Mutating an antibody Fv against cytochrome b-c1 complex subunit 6

A helical methionine, cradled by the antibody's CDR-H2 loop, marked the site on the target, cytochrome b-c1 complex subunit 6 from Onchocercidae. All structures and changes in binding described here were computed, and none was checked by experiment.

Target sequence: MMGDNDEVETQPLTVDEEEVMDSLIKFREECIAHTGKWKKLLDECTERVNSKAKTKESCHYEMVDYIQALDHCAMPKAFAALK

Starting Fv: VH: EVQLVQSGPELKKPGASVKVSCKASGYDLAFSIINWVRQAPGQGLEWMGWIVEVVDNTTYADDFKGRFVFSLDTSVSTAYLQISSLKAEDTAVYYCERGPYPYNWGQGTLVTVSS VL: DIQVTQSPSSLSASVGDRVTITCITSTDVKTRLNWYQQKPGKVPKLLISGASTLQPGVPSRFSGSGSGTDFTLTISSLQPEDVATYYCLQLKFLPLTFGQGTKVEIK

Predicted starting complex, target first:
């Protein structure tokens, strides 16, 4: 995909980046209500893992899917709110 | 871009404790999967476990249950690894890794445990 | 624990050669396997996730394939900057387990 990434010296977040981060926290919480199907899959995996008799599954992909779903829901809302 | 900056190298005696920090810029660690990975000198990579705050999942590989503790302070975007009762065999570079996308590694923290 | 066996443990090849590294898991991990590159003195870097998904910024000469228990990382035309140790990691079962590494050198 991206062969054009350059190394950039570490910089503090800009004002715009800080405002996006603040909005993302708010909208991710709101988006919990809209990501139920991914959360259900994660919860089912978690239950199997917490049952010591059932499985050693890591639930890694279920967690990734849930986190990405939260971001996909929250990101457009955060940018719209800053306009 | 997410960047992870770890605390500097540590020289410790057996029995001491150490706390390694892993500070993220540009991301909220509450919605991250933070892995800890160990690499003993000249050896391969070893998964120690992860901490995932948004789903309240802190998991340790068996060899790291007990003396190794992961924590997060999201108010300062920093993950921590604390190792108590240090042993010579704990000598290694300790990495934090943050995902999902973008995936980034901290630069590693060398902990040396020597009499 | 899931055993993850990489082969070869080391190899030496010429610039331009096709290089293949294999990773075999002791049980079916589906496609839940990542490949990492660690250049000498540097931190690891994720190259491929989910057996075959190339990460952003990774040169297209790298590719991954396989599912179940047999996985392959291929470098279609080895370059000098590809000198590194390569690791696979299975992510389906706890604990996550790395392969022991494959050291790639230039002849």
């Amino acid at each position: 995909m991206m062969g054009d990434n350059d190394e950039v010296e570490t910089q503090p977040l800009t004002v715009d980046e800080e405002e996006v981060m603040d909005s993302l926290i708010k909208f991710r919480e709101e988006c919990i209500a809209h990501t139920g199907k991914w959360k259900k899959l994660l919860d089912e995996c978690t239950e199997r893992v917490n049952s010591k008799a059932k499985t050693k599954e890591s639930c890694h992909y279920e967690m990734v899917d849930y986190i990405q779903a939260l971001d996909h829901c929250a990101m457009p809302k955060a940018f719209a709110a800053l306009k | 871009e997410v960047q992870l900056v770890q605390s500097g190298p540590e020289l410790k005696k057996p029995g001491a404790s150490v706390k390694v920090s892993c500070k993220a810029s540009g991301y909220d660690l509450a919605f991250s999967i933070i892995n800890w990975v160990r690499q003993a000198p000249g050896q391969g990579l070893e998964w120690m476990g992860w901490i995932v705050e948004v789903v309240d999942n802190t998991t340790y590989a068996d060899d790291f249950k007990g003396r190794f503790v992961f924590s997060l302070d999201t108010s300062v975007s920093t993950a921590y690894l604390q190792i108590s009762s240090l042993k010579a065999e704990d000598t290694a570079v300790y990495y934090c890794e943050r995902g999902p996308y973008p995936y980034n590694w901290g630069q590693g923290t060398l902990v040396t445990v020597s009499s | 624990d899931i055993q993850v066996t990489q082969s070869p443990s080391s190899l030496s090849a010429s610039v331009g050669d096709r290089v293949t590294i294999t990773c075999i898991t002791s049980t079916d991990v589906k496609t839940r396997l990542n490949w990492y590159q660690q250049k000498p003195g540097k931190v690891p870097k994720l190259l491929i996730s989910g057996a075959s998904t190339l990460q952003p910024g990774v040169p297209s000469r790298f590719s991954g394939s396989g599912s179940g228990t047999d996985f392959t990382l291929t470098i279609s035309s080895l370059q000098p900057e590809d000198v590194a140790t390569y690791y696979c990691l299975q992510l389906k079962f706890l604990p996550l387990t790395f392969g022991q590494g494959t050291k790639v050198e230039i002849k």

Residues are numbered sequentially along each chain, without an antibody numbering scheme. Initially, the heavy chain covered that methionine, target M63, and its hydrophobic neighbors, while the light chain met the target loop from K56 to S58. Each design was made from the best one so far, called the template.

1. As a result of heavy-chain F31H, predicted affinity was neither gained nor lost. In CDR-H1, phenylalanine had rested against target R28 and L70, whereas the smaller, more polar histidine reached only R28. The leucine contact therefore seemed dispensable, and the starting Fv remained the template.

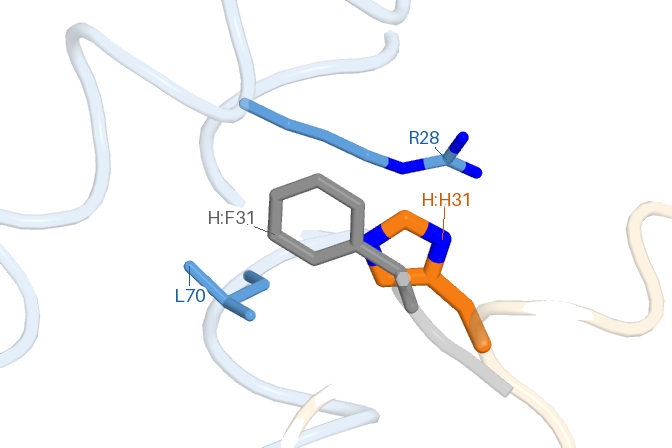
Heavy-chain F31H is shown with the old side chain in gray, the new one in orange, and target R28 and L70 in blue. Dashes in these pictures mark polar contacts in a single prediction; the text goes by what most predictions agree on, which may be fewer bonds.

2. Relative to the template, heavy-chain V52Y with light-chain R32Q made the Fv an equivalent binder in the prediction. In CDR-H2, valine had touched target M63; tyrosine also reached L42 and I67 and hydrogen-bonded to the M63 backbone. However, the pose shifted, neighboring heavy-chain residues lost contacts, and the CDR-L1 glutamine kept target Y61 but lacked arginine's salt bridge to E62. These changes may have canceled out, and neither mutation was kept.

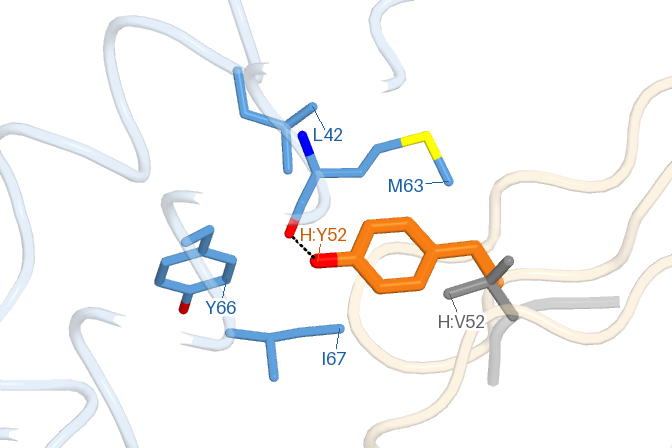
Heavy-chain V52Y is shown with target L42, M63, Y66 and I67.

3. Heavy-chain Y27L with W50L was predicted to be binding-neutral. Position 27 in CDR-H1 only grazed the target either way. In CDR-H2, tryptophan had spanned target S58, H60 and M63, while leucine retained just M63. A salt bridge from heavy-chain D62 to target K56 appeared in the shifted pose, perhaps compensating. The template stood.

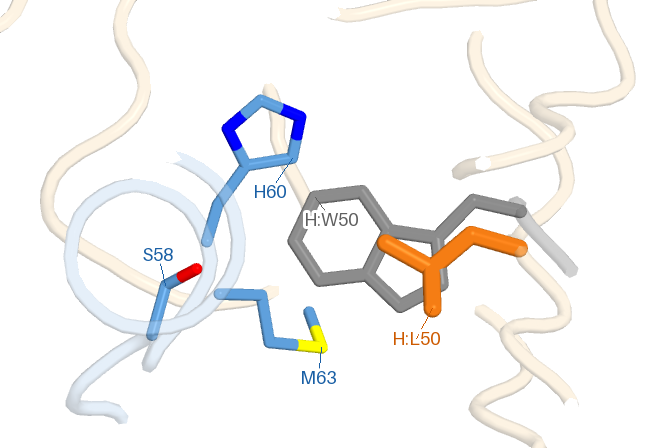
Heavy-chain W50L is shown with target S58, H60 and M63.

4. Judged against the template, heavy-chain D28N conferred no appreciable change in computed binding. Removing this CDR-H1 charge broke a salt bridge to target R28, and asparagine settled against target I25 as the Fv moved. The ion pair apparently contributed little net benefit. The mutation was set aside.

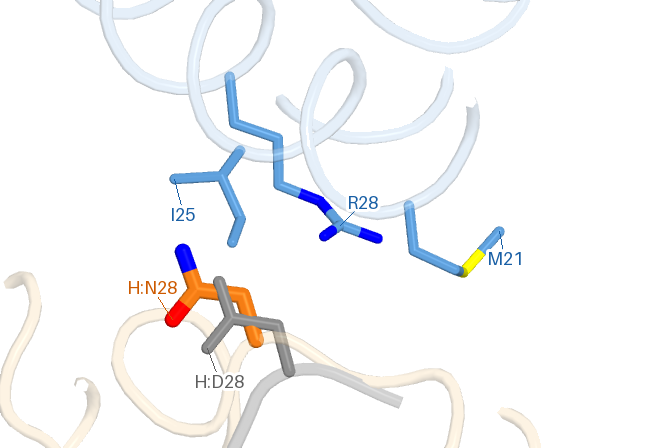
Heavy-chain D28N is shown with target M21, I25 and R28.

5. Following light-chain L91I, the modeled complex showed essentially unchanged binding. Both isomers lay against target H60 and hydrogen-bonded to S58 through the CDR-L3 backbone, as suited a conservative swap. Light-chain R32 lost its salt bridge to target E62 without evident cost. Leucine stayed.

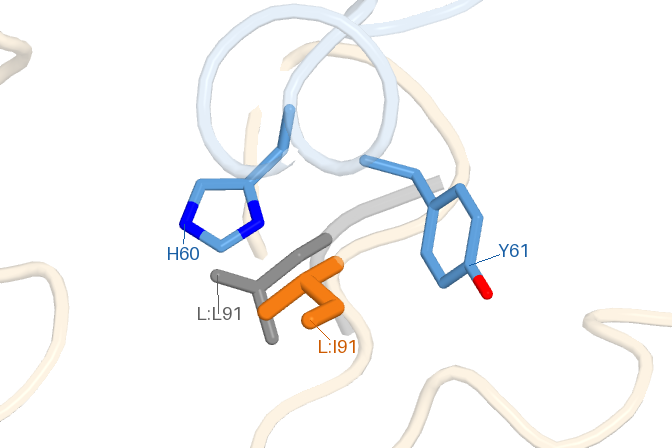
Light-chain L91I is shown with target H60 and Y61.

6. As a result of heavy-chain G99E, predicted affinity was gained. The CDR-H3 glycine had made no lasting contact, but glutamate pressed against target H60 and hydrogen-bonded to it. A carboxylate can accept a hydrogen bond from a histidine ring, which plausibly explained the gain, even as the pose shifted and light-chain R32 lost its salt bridge to target E62. This design became the template.

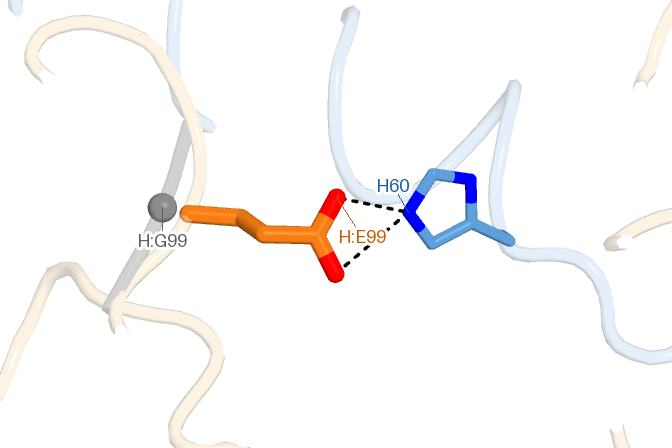
Heavy-chain G99E is shown with target H60, with the old binder laid onto the new pose.

7. Relative to the template, heavy-chain F31Y with T58I yielded a binder predicted to be equivalent. In this template, the CDR-H1 phenylalanine touched only target R28, and tyrosine added L70. Position 58 in CDR-H2 made no stable contact before or after, while light-chain F93 lost touch with target T55. Reaching L70 again seemed to matter little, and the pair was dropped.

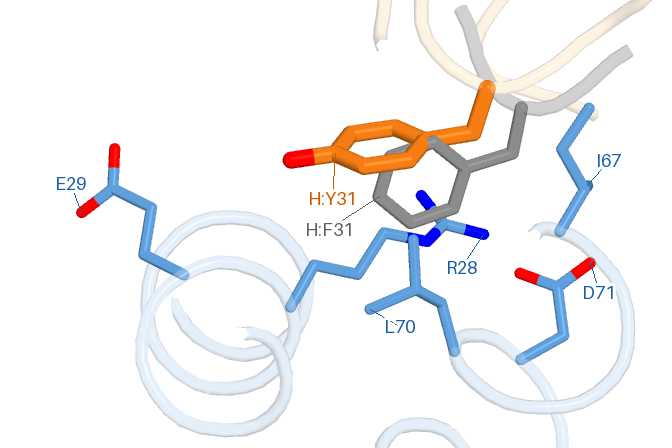
Heavy-chain F31Y is shown with target R28, E29, I67, L70 and D71.

8. Heavy-chain F31Y and V54W, together with light-chain L96H, were a gain for predicted binding. Tyrosine again added target L70 to R28. In CDR-H2, valine had met only target I67, whereas tryptophan spread across L42, M63, Y66 and I67, while heavy-chain W50 and V55 gave up contacts in the shifted pose. In CDR-L3, leucine had merely brushed target S58; histidine hydrogen-bonded to it and leaned on H60. Both broader hydrophobic cover and a better polar match could have helped, but neither was isolated here. All three mutations entered the template.

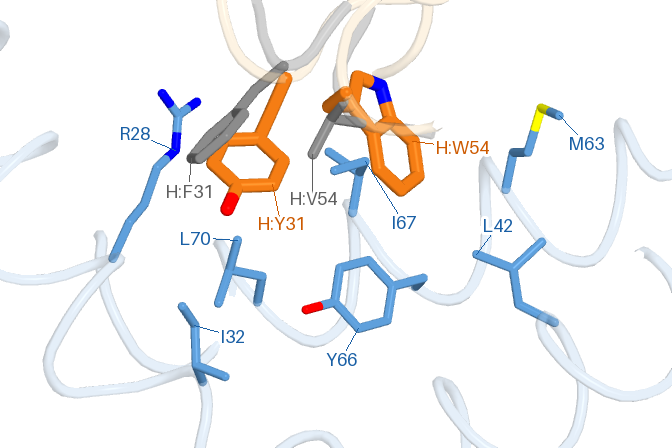
Heavy-chain F31Y and V54W are shown with target R28, I32, L42, M63, Y66, I67 and L70, with the old binder laid onto the new pose.

9. Judged against the template, heavy-chain G26E with light-chain L94I conferred no real change in predicted binding. The CDR-H1 glycine had skimmed target E17 and M21, and glutamate put a like charge near E17. In CDR-L3, isoleucine preserved the backbone hydrogen bond to target K56 and contact with S58, but lost E57. The pose moved and heavy-chain D28 lost its salt bridge. The contacts did not explain why this cost so little. Neither mutation was retained.

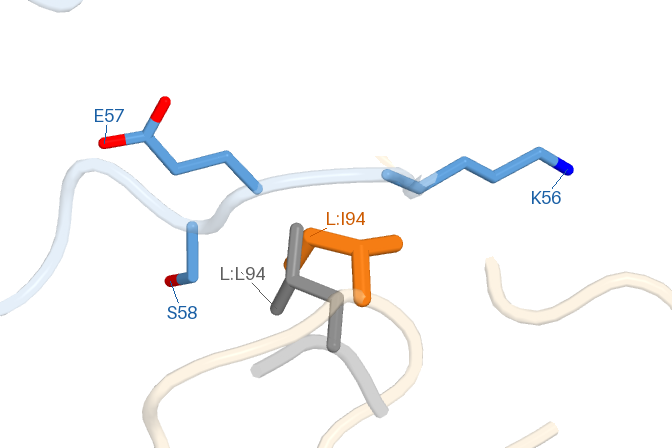
Light-chain L94I is shown with target K56, E57 and S58.

10. Following heavy-chain W54L and light-chain T53N, the complex showed about the same computed binding. Tryptophan had covered target L42, M63, Y66 and I67; in a shifted pose, leucine met Y66 and L70, and heavy-chain V55 also reached Y66. The hydrophobic surface seemed to accept either arrangement. Light-chain position 53, in CDR-L2, never steadily engaged the target. The template was unchanged.

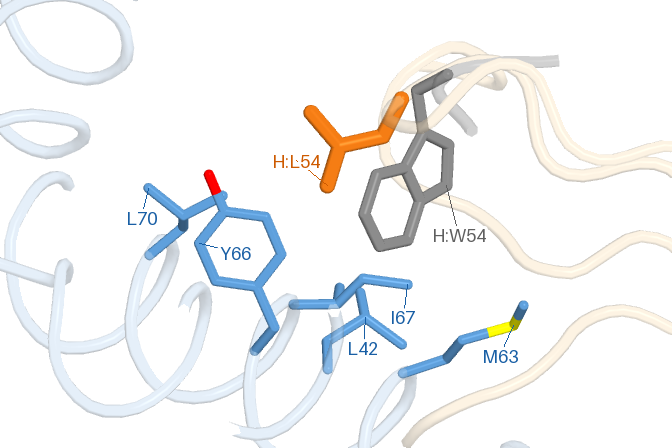
Heavy-chain W54L is shown with target L42, M63, Y66, I67 and L70.

11. As a result of heavy-chain W54L with light-chain T53S, expected affinity neither rose nor fell. Leucine again exchanged tryptophan's broad footprint for target Y66 and L70, and serine, like threonine, found no steady partner. The salt bridge from heavy-chain D28 to target R28 disappeared as the pose shifted. This pair was also left behind.

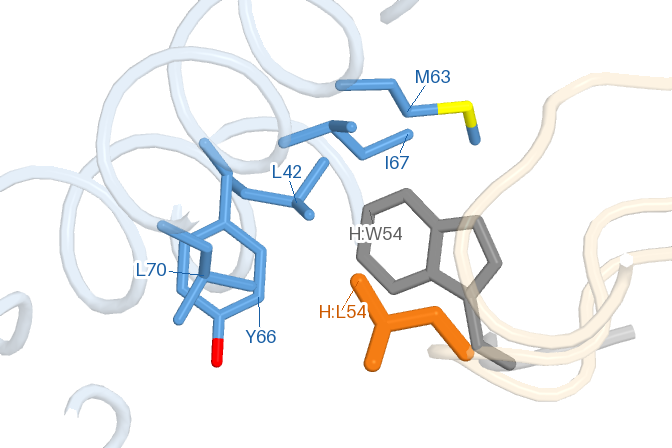
Heavy-chain W54L is shown among target L42, M63, Y66, I67 and L70.

12. Relative to the template, heavy-chain G26V made a comparable binder in the model. Where glycine had faintly touched target E17 and M21, valine rested on E18. A nonpolar side chain probably had little to offer this acidic stretch, and glycine stayed.

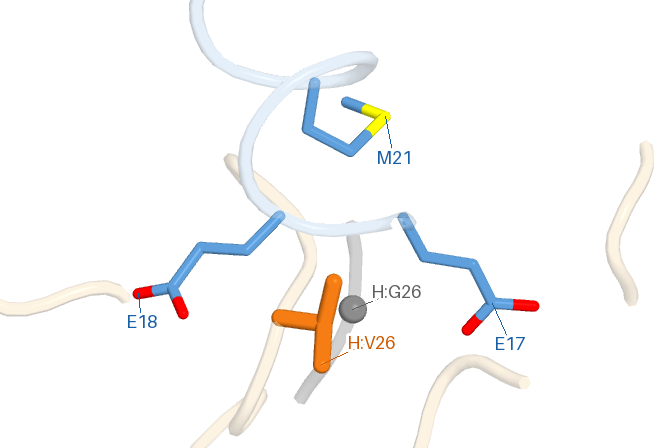
Heavy-chain G26V is shown with target E17, E18 and M21.

13. Heavy-chain Y31S was computed to be binding-neutral. Serine lost tyrosine's contact with target L70 but stayed against R28 and hydrogen-bonded to it. As the pose changed, heavy-chain W54 left target L42, M63 and I67 for R28, E29 and I32. An aromatic ring thus appeared optional at heavy-chain position 31, though the template kept tyrosine.

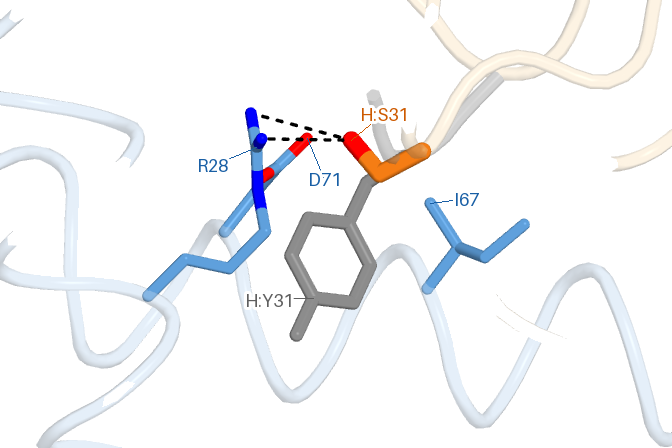
Heavy-chain Y31S is shown with target R28, I67 and D71, with the old binder laid onto the new pose.

14. Judged against the template, heavy-chain W54L alone conferred no notable change in predicted binding. Leucine kept target Y66 and traded L42, M63 and I67 for L70. In the altered pose, heavy-chain V55 picked up target L42 and Y66, heavy-chain Y27 met target R28, and heavy-chain D28 lost its salt bridge. Neighbors may have filled in, suggesting that design 8's advantage did not require tryptophan specifically. The template stood.

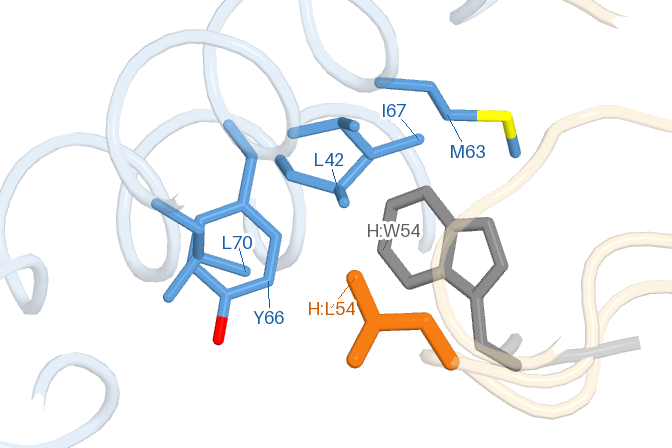
Heavy-chain W54L is shown beside target L42, M63, Y66, I67 and L70.

15. Following heavy-chain G26K and A30T, the complex showed improved predicted binding. In CDR-H1, lysine lay against target E18, replacing glycine's glancing contacts with E17 and M21, while position 30 had no steady contact either way. The pose shifted and heavy-chain D28 lost its salt bridge. Since designs with valine or glutamate at position 26 had brought no gain, attraction to the acidic stretch was a reasonable inference. However, lysine formed no salt bridge, and an indirect effect of threonine remained possible. Both mutations were kept.

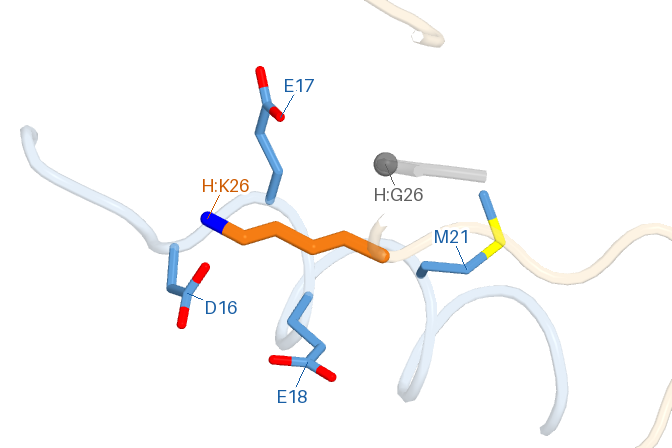
Heavy-chain G26K is shown with target D16, E17, E18 and M21.

Design 15 was the best overall, with a confidently modeled interface and far better predicted binding than the starting Fv. It carried heavy-chain G26K, A30T, F31Y, V54W and G99E, plus light-chain L96H.

Final Fv: VH: EVQLVQSGPELKKPGASVKVSCKASKYDLTYSIINWVRQAPGQGLEWMGWIVEWVDNTTYADDFKGRFVFSLDTSVSTAYLQISSLKAEDTAVYYCEREPYPYNWGQGTLVTVSS VL: DIQVTQSPSSLSASVGDRVTITCITSTDVKTRLNWYQQKPGKVPKLLISGASTLQPGVPSRFSGSGSGTDFTLTISSLQPEDVATYYCLQLKFLPHTFGQGTKVEIK

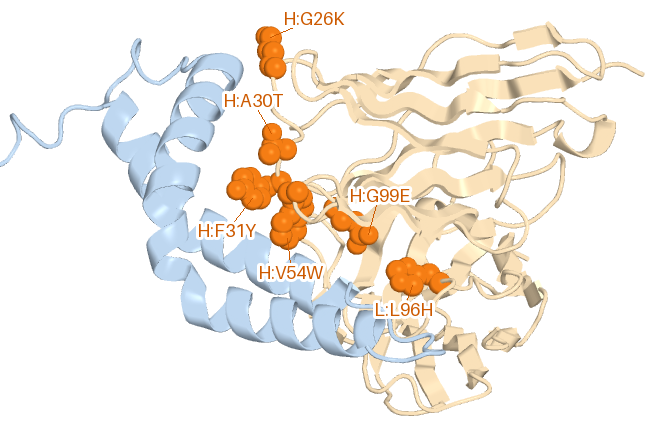
The final complex is shown with the target in pale blue, the binder in pale orange, and side chains that differ from the start as orange spheres.

The predictions most clearly favored a hydrogen-bonding partner for target H60, supplied by heavy-chain E99. Within combined mutations, they also favored polar light-chain H96 beside target S58 and H60, and positive heavy-chain K26 near target E18. Hydrophobic heavy-chain residues at 33, 50, 52, 54 and 100 covered the surface around target M63 and I67, with leucine serving about as well as tryptophan at 54. Light-chain positions 92 and 94 held the target loop through backbone hydrogen bonds.

Heavy-chain position 31 tolerated aromatic or small polar side chains, and the original salt bridges to target R28 and E62 appeared expendable. No design was predicted to be plainly worse, so the choices to avoid were merely unproductive ones: acidic or nonpolar replacements at heavy-chain 26, conservative swaps at light-chain 53, 91 and 94, and extra packing pursued for its own sake.